User: The target is a CBS domain-containing protein from Planctomycetota: MQVKEVMTKDVATVDATATVEEAARMMADFNLGFLPVIHEQVTAGVITDRDLVVRVLAEKKDPQKTTVAQVMSPARQSPQDDSLDSGTGIATVAETCELAEAAALMDARGVRRAAVHDANYRITGIVSRADLPGAETAAHSI

The starting design is a 65-residue minibinder: MPHMSREAWEILYRILERLLRRLENGEEDESDDFYPPYDGIESPEELMEIIRRLLAVIEEELAAQ

The two are predicted to dock like this:
Amino acid sequence: MQVKEVMTKDVATVDATATVEEAARMMADFNLGFLPVIHEQVTAGVITDRDLVVRVLAEKKDPQKTTVAQVMSPARQSPQDDSLDSGTGIATVAETCELAEAAALMDARGVRRAAVHDANYRITGIVSRADLPGAETAAHSI
Amino acid sequence: MPHMSREAWEILYRILERLLRRLENGEEDESDDFYPPYDGIESPEELMEIIRRLLAVIEEELAAQ
């Protein structure tokens, strides 16, 4: 069974060149705490409501003049680097990845959500660790 | 302080208040779902304090309009 069979589809996204104000409006209008960031049809990163607090407002930046790219958490610097081992940046998995393999990658990275991409690295969904094998065992092992 | 429209301040207020309420209820913020927090914030309490200060600033801006 592959990640594309359990992932959340139809994910709202924002372009990297959009303003922070545009991203904030999307978060408010759709009741979202995050938006995957796209640049040239490829996953570029993620921007969250925490980023609005810490990287925009606390730094007194103007949301109308600040781009999403300037404050987002970027994806991996190289598309060929599937390890996602930087400690900063959004974790990604291929939509054809097997469920157990995706769970292992997410556990190694310590993340509970990852972006899902197709063979052309276009985002096709979001996968949650809770929807993958071993989620209940991981939650109770503390 | 940026000079923003009333609508823009109200949008930011809703987002920050919603995030603050989730943190006060012990819920994890969504940034932790996607990546480790490397932005110098060491605890949820520290983040909540920042949000409370920003909400107070936004309230003052809205009251002045």

Where do they meet?

Reply: The binder's first and third helices lie against a helical target surface that includes A24, A28, L52, V53 and L57, beside the charged D49 and R50. Its short second helix and neighbouring loops reach the target's strand residues F34, V46 and R113. All structures and binding effects here are computed estimates that still need testing by experiment.

User: Would a variant with L to D at position 19 be preferred over the starting design for engaging the target?

Reply: No, the starting design is predicted to bind far better and remains the working design. L19, in the binder's first helix, rests against the target's D49. With aspartate there is no reliable bound model, so repulsion between the acids is only a plausible explanation.

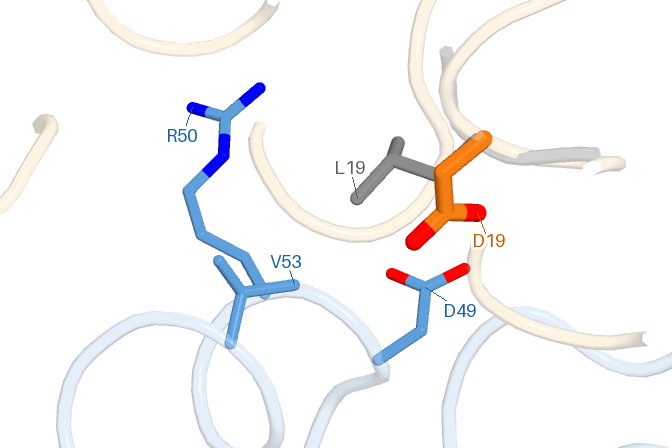
L to D at position 19 is shown near target D49, R50 and V53, with the old side chain gray, the new one orange and target residues blue. Here and below, any dashes link polar atoms that lie close in one sampled model; the text follows the consensus of the predictions, so the two can differ.

User: What's A to L at position 8 likely to do to binding?

Reply: Likely enhance it, so this variant becomes the working design. Alanine in the first helix only grazes the target's E21, while leucine settles against both E21 and Q64. The longer nonpolar side chain probably fills spare room, although the binder's Y35 loses a hydrogen bond to target D51.

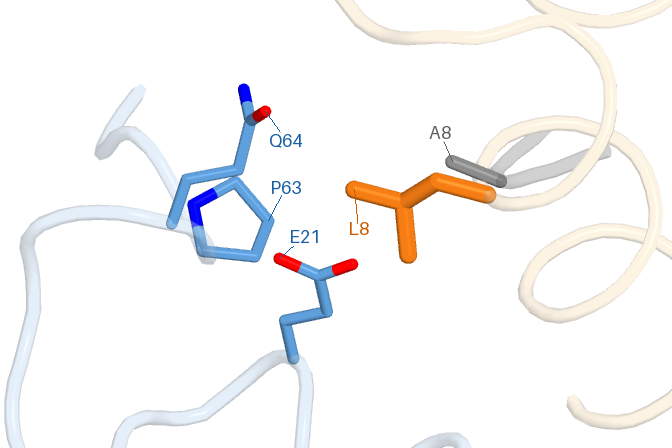
A to L at position 8 is shown with target E21, P63 and Q64.

User: True or false: L to Y at both positions 8 and 19 would outperform the working design.

Reply: False, it is predicted to underperform badly. The binder's Y8 keeps target E21 but loses Q64, while its Y19 extends beyond target D49 to R50 and V53. Binder I15 loses its contact with target D49. The bulky rings may disturb how the first helix sits, though neither swap can be blamed alone.

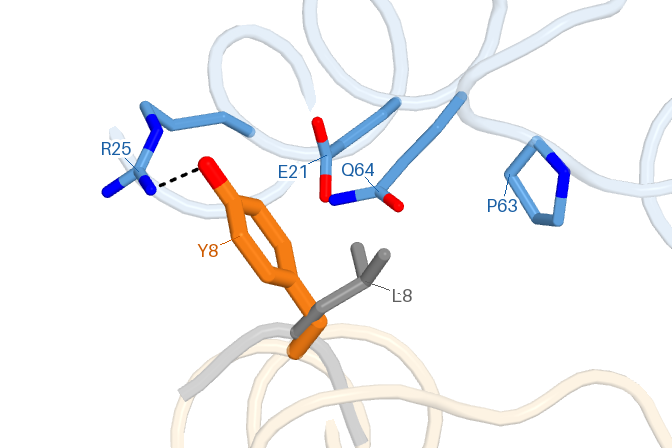
L to Y at position 8 is shown with target E21, R25, P63 and Q64.

User: Would L to F at position 12 with E to P at position 42 be preferred?

Reply: No; neither design is predicted to bind better. In the first helix, F12 adds target A24, L52 and P63 to the existing L57 contact, and loop residue P42 newly meets target V54. The binder's D39 loses its salt bridge to target R50, so gains and losses may cancel. Neither swap is kept.

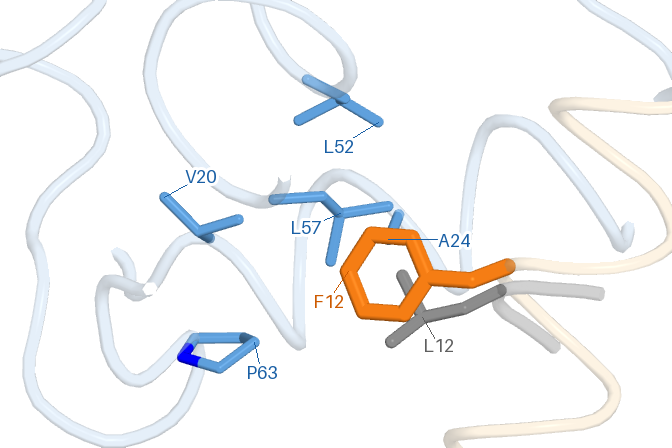
L to F at position 12 is shown with target A24, L52, L57 and P63.

User: What's L to D at position 19 likely to do now that the binder has L8?

Reply: Likely diminish binding sharply, so leucine stays. The aspartate forms a salt bridge with target R50, but also puts a negative charge beside target D49, where leucine offers a neutral surface. Repulsion and the cost of burying charge probably outweigh the new pairing.

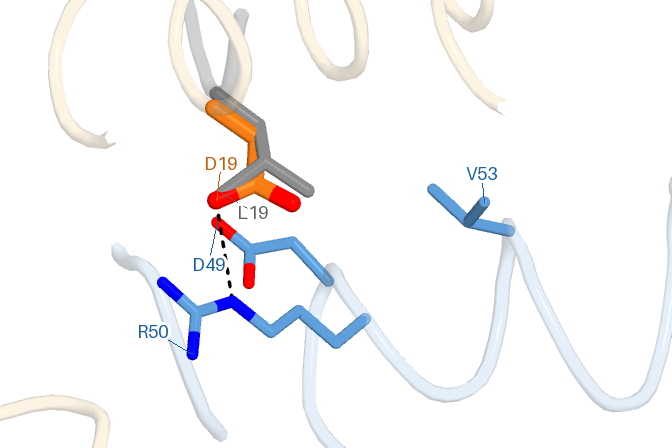
L to D at position 19 is shown with target D49, R50 and V53.

User: True or false: L to W at position 12 with Y to K at position 35 would outperform the working design.

Reply: False, the two are predicted to tie, and the working design stands. W12 spreads beyond target L57 to V20, A24, L52, V56 and P63. In the binder's loop, K35 loses tyrosine's backbone hydrogen bond to target G89 and only brushes G110 and V111. Broader hydrophobic coverage brings no net gain in this pairing.

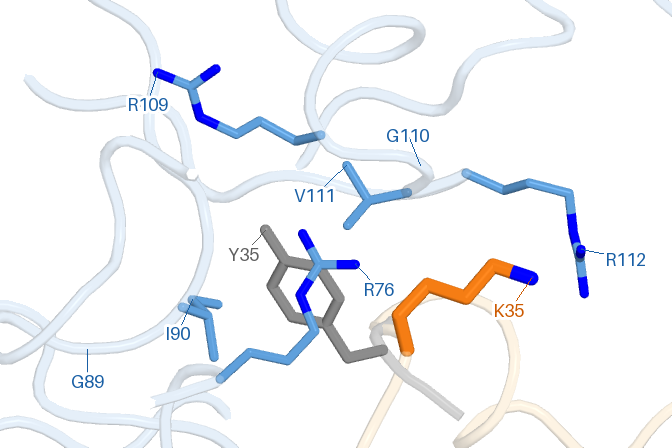
Y to K at position 35 is shown with target G89, G110 and V111.

User: Would S to P at position 5 be preferred?

Reply: No; predicted binding is about the same, so serine stays. This loop serine has no stable partner on the target, and proline only skims the target's Q64, probably too lightly to matter.

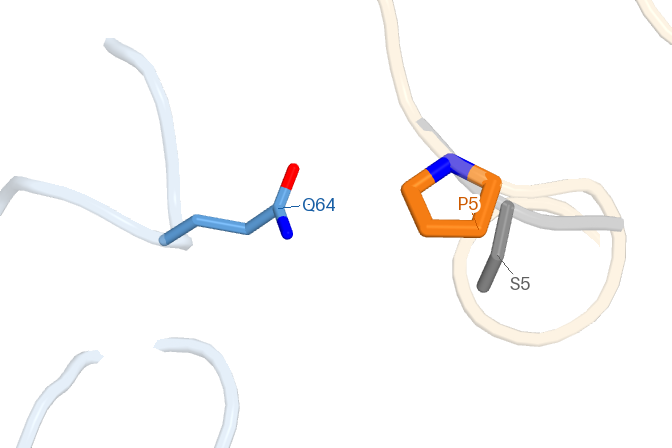
S to P at position 5 is shown with target Q64.

User: What are I to L at position 11 and I to A at position 51 likely to do?

Reply: Likely diminish binding, so both isoleucines stay. In the first helix, position 11 shifts from target A24 and R25 to R25 and A28, and binder E7 loses its salt bridge to that arginine. In the third helix, alanine hardly reaches target V53, which isoleucine covers. Either change could loosen the fit.

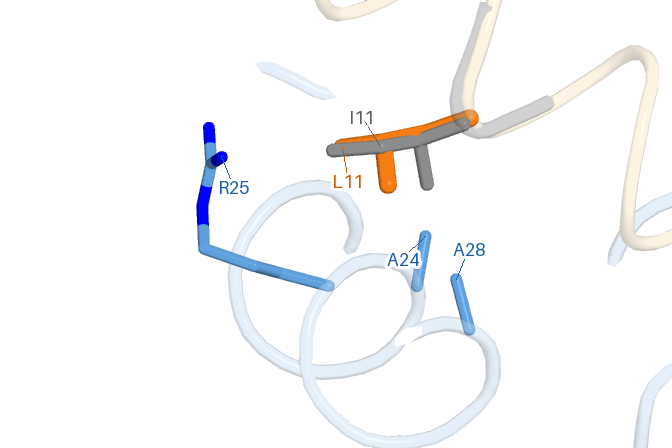
I to L at position 11 is shown with target A24, R25 and A28.

User: True or false: D to P at position 39 would outperform the working design.

Reply: False, a tie is expected, and the swap is dropped. Proline gives up the loop aspartate's salt bridge to target R50 and its contact with V54. Those interactions seem dispensable here, perhaps because others appear, including binder L19 against target R50.

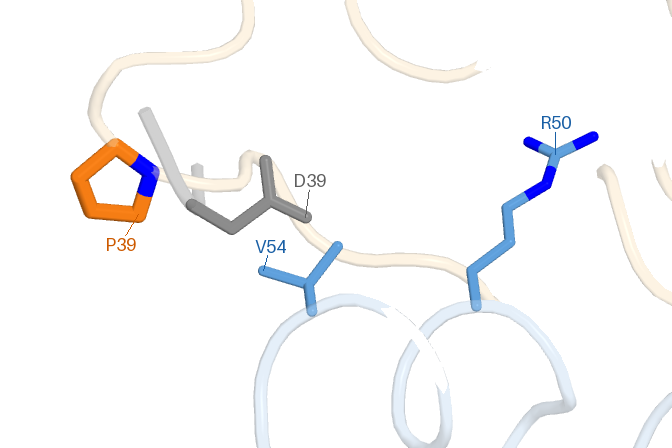
D to P at position 39 is shown with target R50 and V54.

User: Would L to Y at position 8 with L to I at position 19 be preferred?

Reply: No, the working design is predicted to bind far better. Y8 trades target Q64 for P63, and I19 still meets target D49. Elsewhere, binder E30 loses its salt bridge to target R113, and binder I15 parts from target D49. Tyrosine's bulk or isoleucine's branching near the backbone may shift the helix, but their effects cannot be separated.

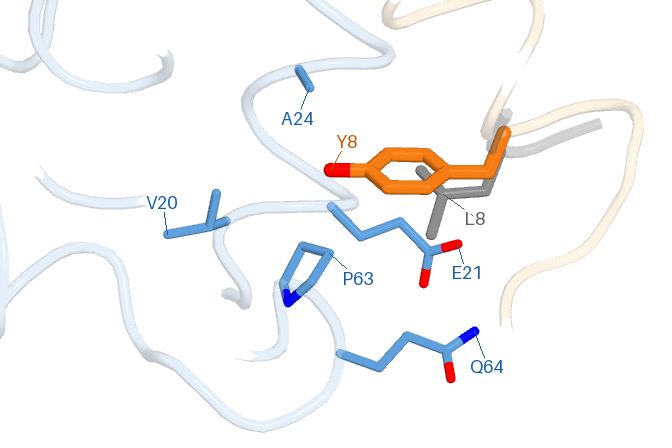
L to Y at position 8 is shown with target E21, P63 and Q64.

User: What are M to F at position 4 and I to L at position 50 likely to do?

Reply: Likely nothing, so neither is kept. F4, in the binder's opening loop, adds target D62 to the P63 contact. L50, in the third helix, sits more fully against target V53 and A58 than isoleucine does. The contacts don't explain why this brings no benefit.

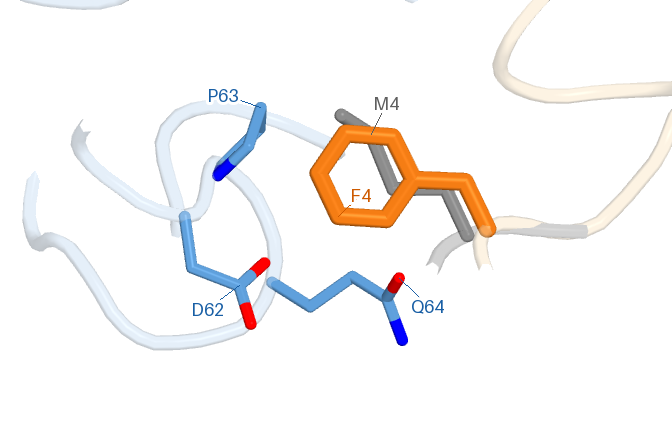
M to F at position 4 is shown with target D62, P63 and Q64.

User: True or false: L to F at position 8 with F to Y at position 34 would outperform the working design.

Reply: False, it is expected to underperform. F8 loses target Q64 and reaches A24, R25 and P63, while binder I11 loses target A24, suggesting crowding. In the second helix, Y34 gains target T48 but loses I90 and R113; its hydroxyl may suit this largely nonpolar patch poorly. Either swap could be responsible.

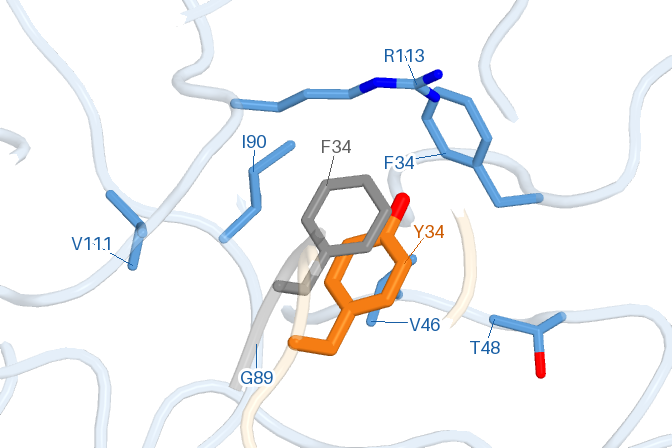
F to Y at position 34 is shown with target F34, V46, T48, I90 and R113.

User: Would E to D at position 28 with F to W at position 34 be preferred?

Reply: No; neither design has a predicted edge, so the working design stays. Loop residue D28 turns a glancing contact with target R112 into a salt bridge. W34 keeps phenylalanine's partners and adds target A114, A115 and I126. The patch appears to accept a larger ring without needing one.

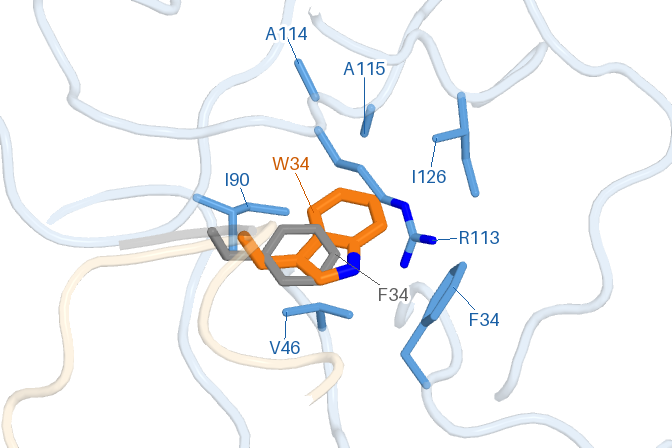
F to W at position 34 is shown with target F34, V46, I90, R113 and I126.

User: What's L to E at position 47 likely to do?

Reply: Likely diminish binding, so leucine stays. This third-helix residue lies against target R50, and glutamate adds a salt bridge to it. However, binder E30 loses its bridge to target R113, and binder S31 its hydrogen bond to target T48. The new charge pair may come at the expense of the second helix's fit.

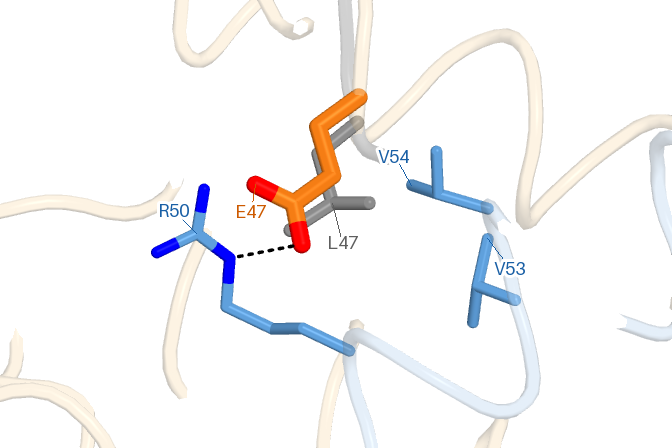
L to E at position 47 is shown with target R50, V53 and V54.

User: True or false: D to P at position 29 with Y to N at position 35 would outperform the working design.

Reply: True, it is predicted to bind better, and both loop swaps enter the working design. P29 gives up a salt bridge to target R50 but removes a negative charge near target D49. N35 hydrogen-bonds to the backbone of target R109, replacing a backbone bond to G89. Reduced repulsion, a stiffer loop or the new bond could each contribute.

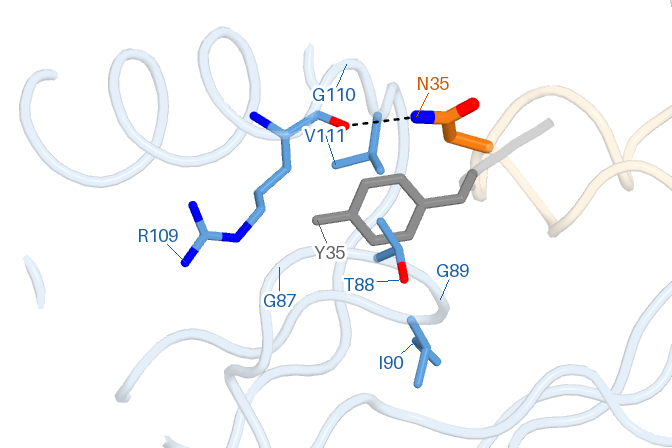
Y to N at position 35 is shown with target G89, R109, G110 and V111.

User: Would P to V at position 2 be preferred?

Reply: No; the two are computed to bind about equally, so proline stays. Either side chain rests against target D62. Binder M1 loses its contact with target L57, apparently at little cost to this terminal loop.

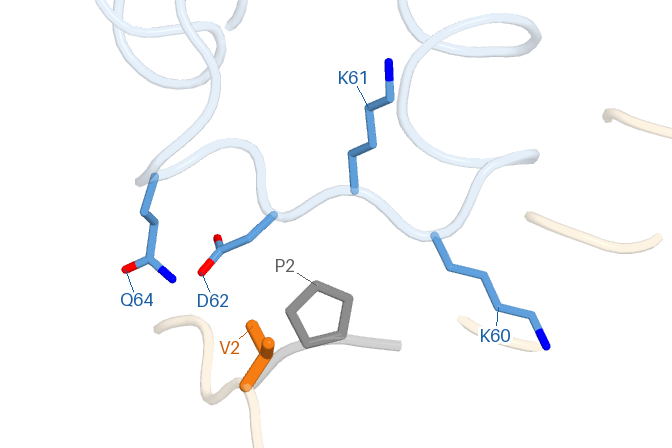
P to V at position 2 is shown with target K60, K61, D62 and Q64.

User: What are P to K at position 2 and L to M at position 19 likely to do?

Reply: Likely diminish binding greatly, so both are dropped. K2 loses proline's contact with target D62, while M19 reaches past target D49 to R50 and V53. The binder's H3 and N35 lose their hydrogen bonds to target Q64 and R109, respectively. Flexible methionine may seat the helix less well than leucine, though lysine could share the blame.

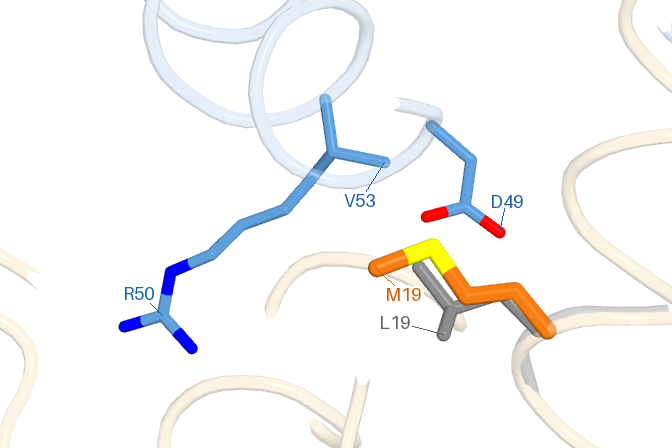
L to M at position 19 is shown with target D49, R50 and V53.

User: True or false: N to R at position 35 with L to I at position 47 would outperform the working design.

Reply: False, it is predicted to underperform. R35 keeps the bond to target R109 and adds contact with G110, while I47 still meets target R50. Binder S31 loses contact with that same R50. These modest changes don't clearly explain the decline.

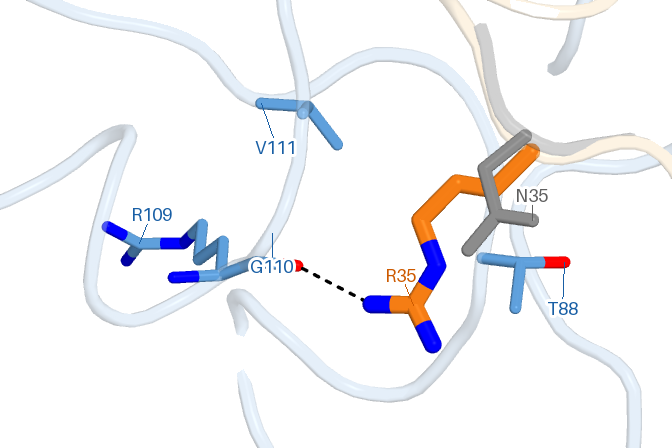
N to R at position 35 is shown with target T88, R109, G110 and V111.

User: Would I to Q at position 11 with D to Q at position 39 be preferred?

Reply: No, the working design is expected to bind better. Q11 keeps target R25 but trades A24 for A28, and Q39 loses the salt bridge to target R50 and most of its contact with V54. Since proline at 39 sheds that bridge without penalty, the polar residue at 11 is the likelier cause, though this is an inference.

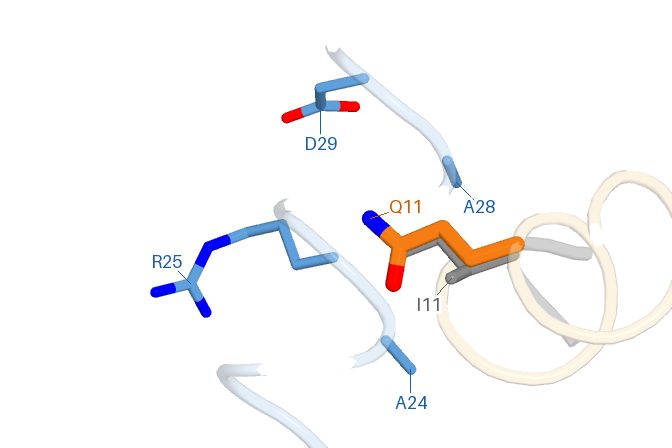
I to Q at position 11 is shown with target A24, R25, A28 and D29.

User: Which design comes out best overall?

Reply: The one combining A to L at position 8, D to P at position 29 and Y to N at position 35. It has a confidently modelled interface and is predicted to bind far better than the start.

Its sequence is: MPHMSRELWEILYRILERLLRRLENGEEPESDDFNPPYDGIESPEELMEIIRRLLAVIEEELAAQ

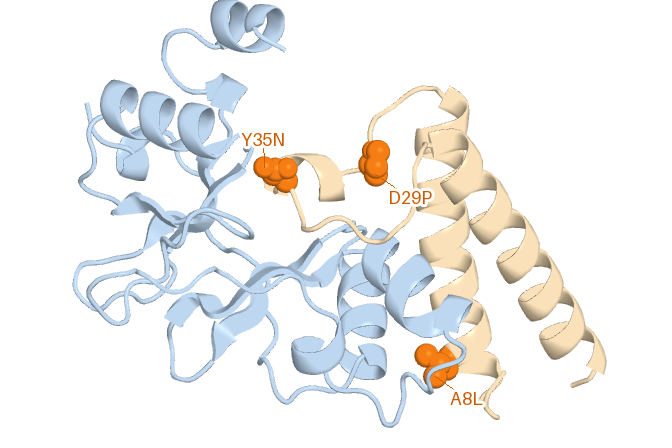
The final complex is shown with the target pale blue, the binder pale orange and the side chains that differ from the start as orange spheres.

User: What does this target want from a binder?

Reply: The predictions favor an aliphatic face on the first helix: L8 against target E21 and Q64, I11 and I15 around target A24, and L19 against target D49. On the third helix, they favor keeping L47 against target R50 and I51 against target V53.

Between those helices, the favored design places F34 on the target's nonpolar strand patch, where tryptophan also seems tolerated, and pairs acidic E28, E30 and D33 with target R112 and R113. The binder's P29 and N35 are favored as a pair.

The clearest thing to avoid is aspartate at binder position 19. Every variant replacing that leucine is predicted to bind far worse, although only aspartate is tried alone. Glutamate at 47 is also disfavored, as are the paired swaps that put an aromatic ring at 8 or replace I11. Larger rings at 4 or 12 bring no predicted gain in the combinations tried, so an added contact is worth judging by what happens across the rest of the interface.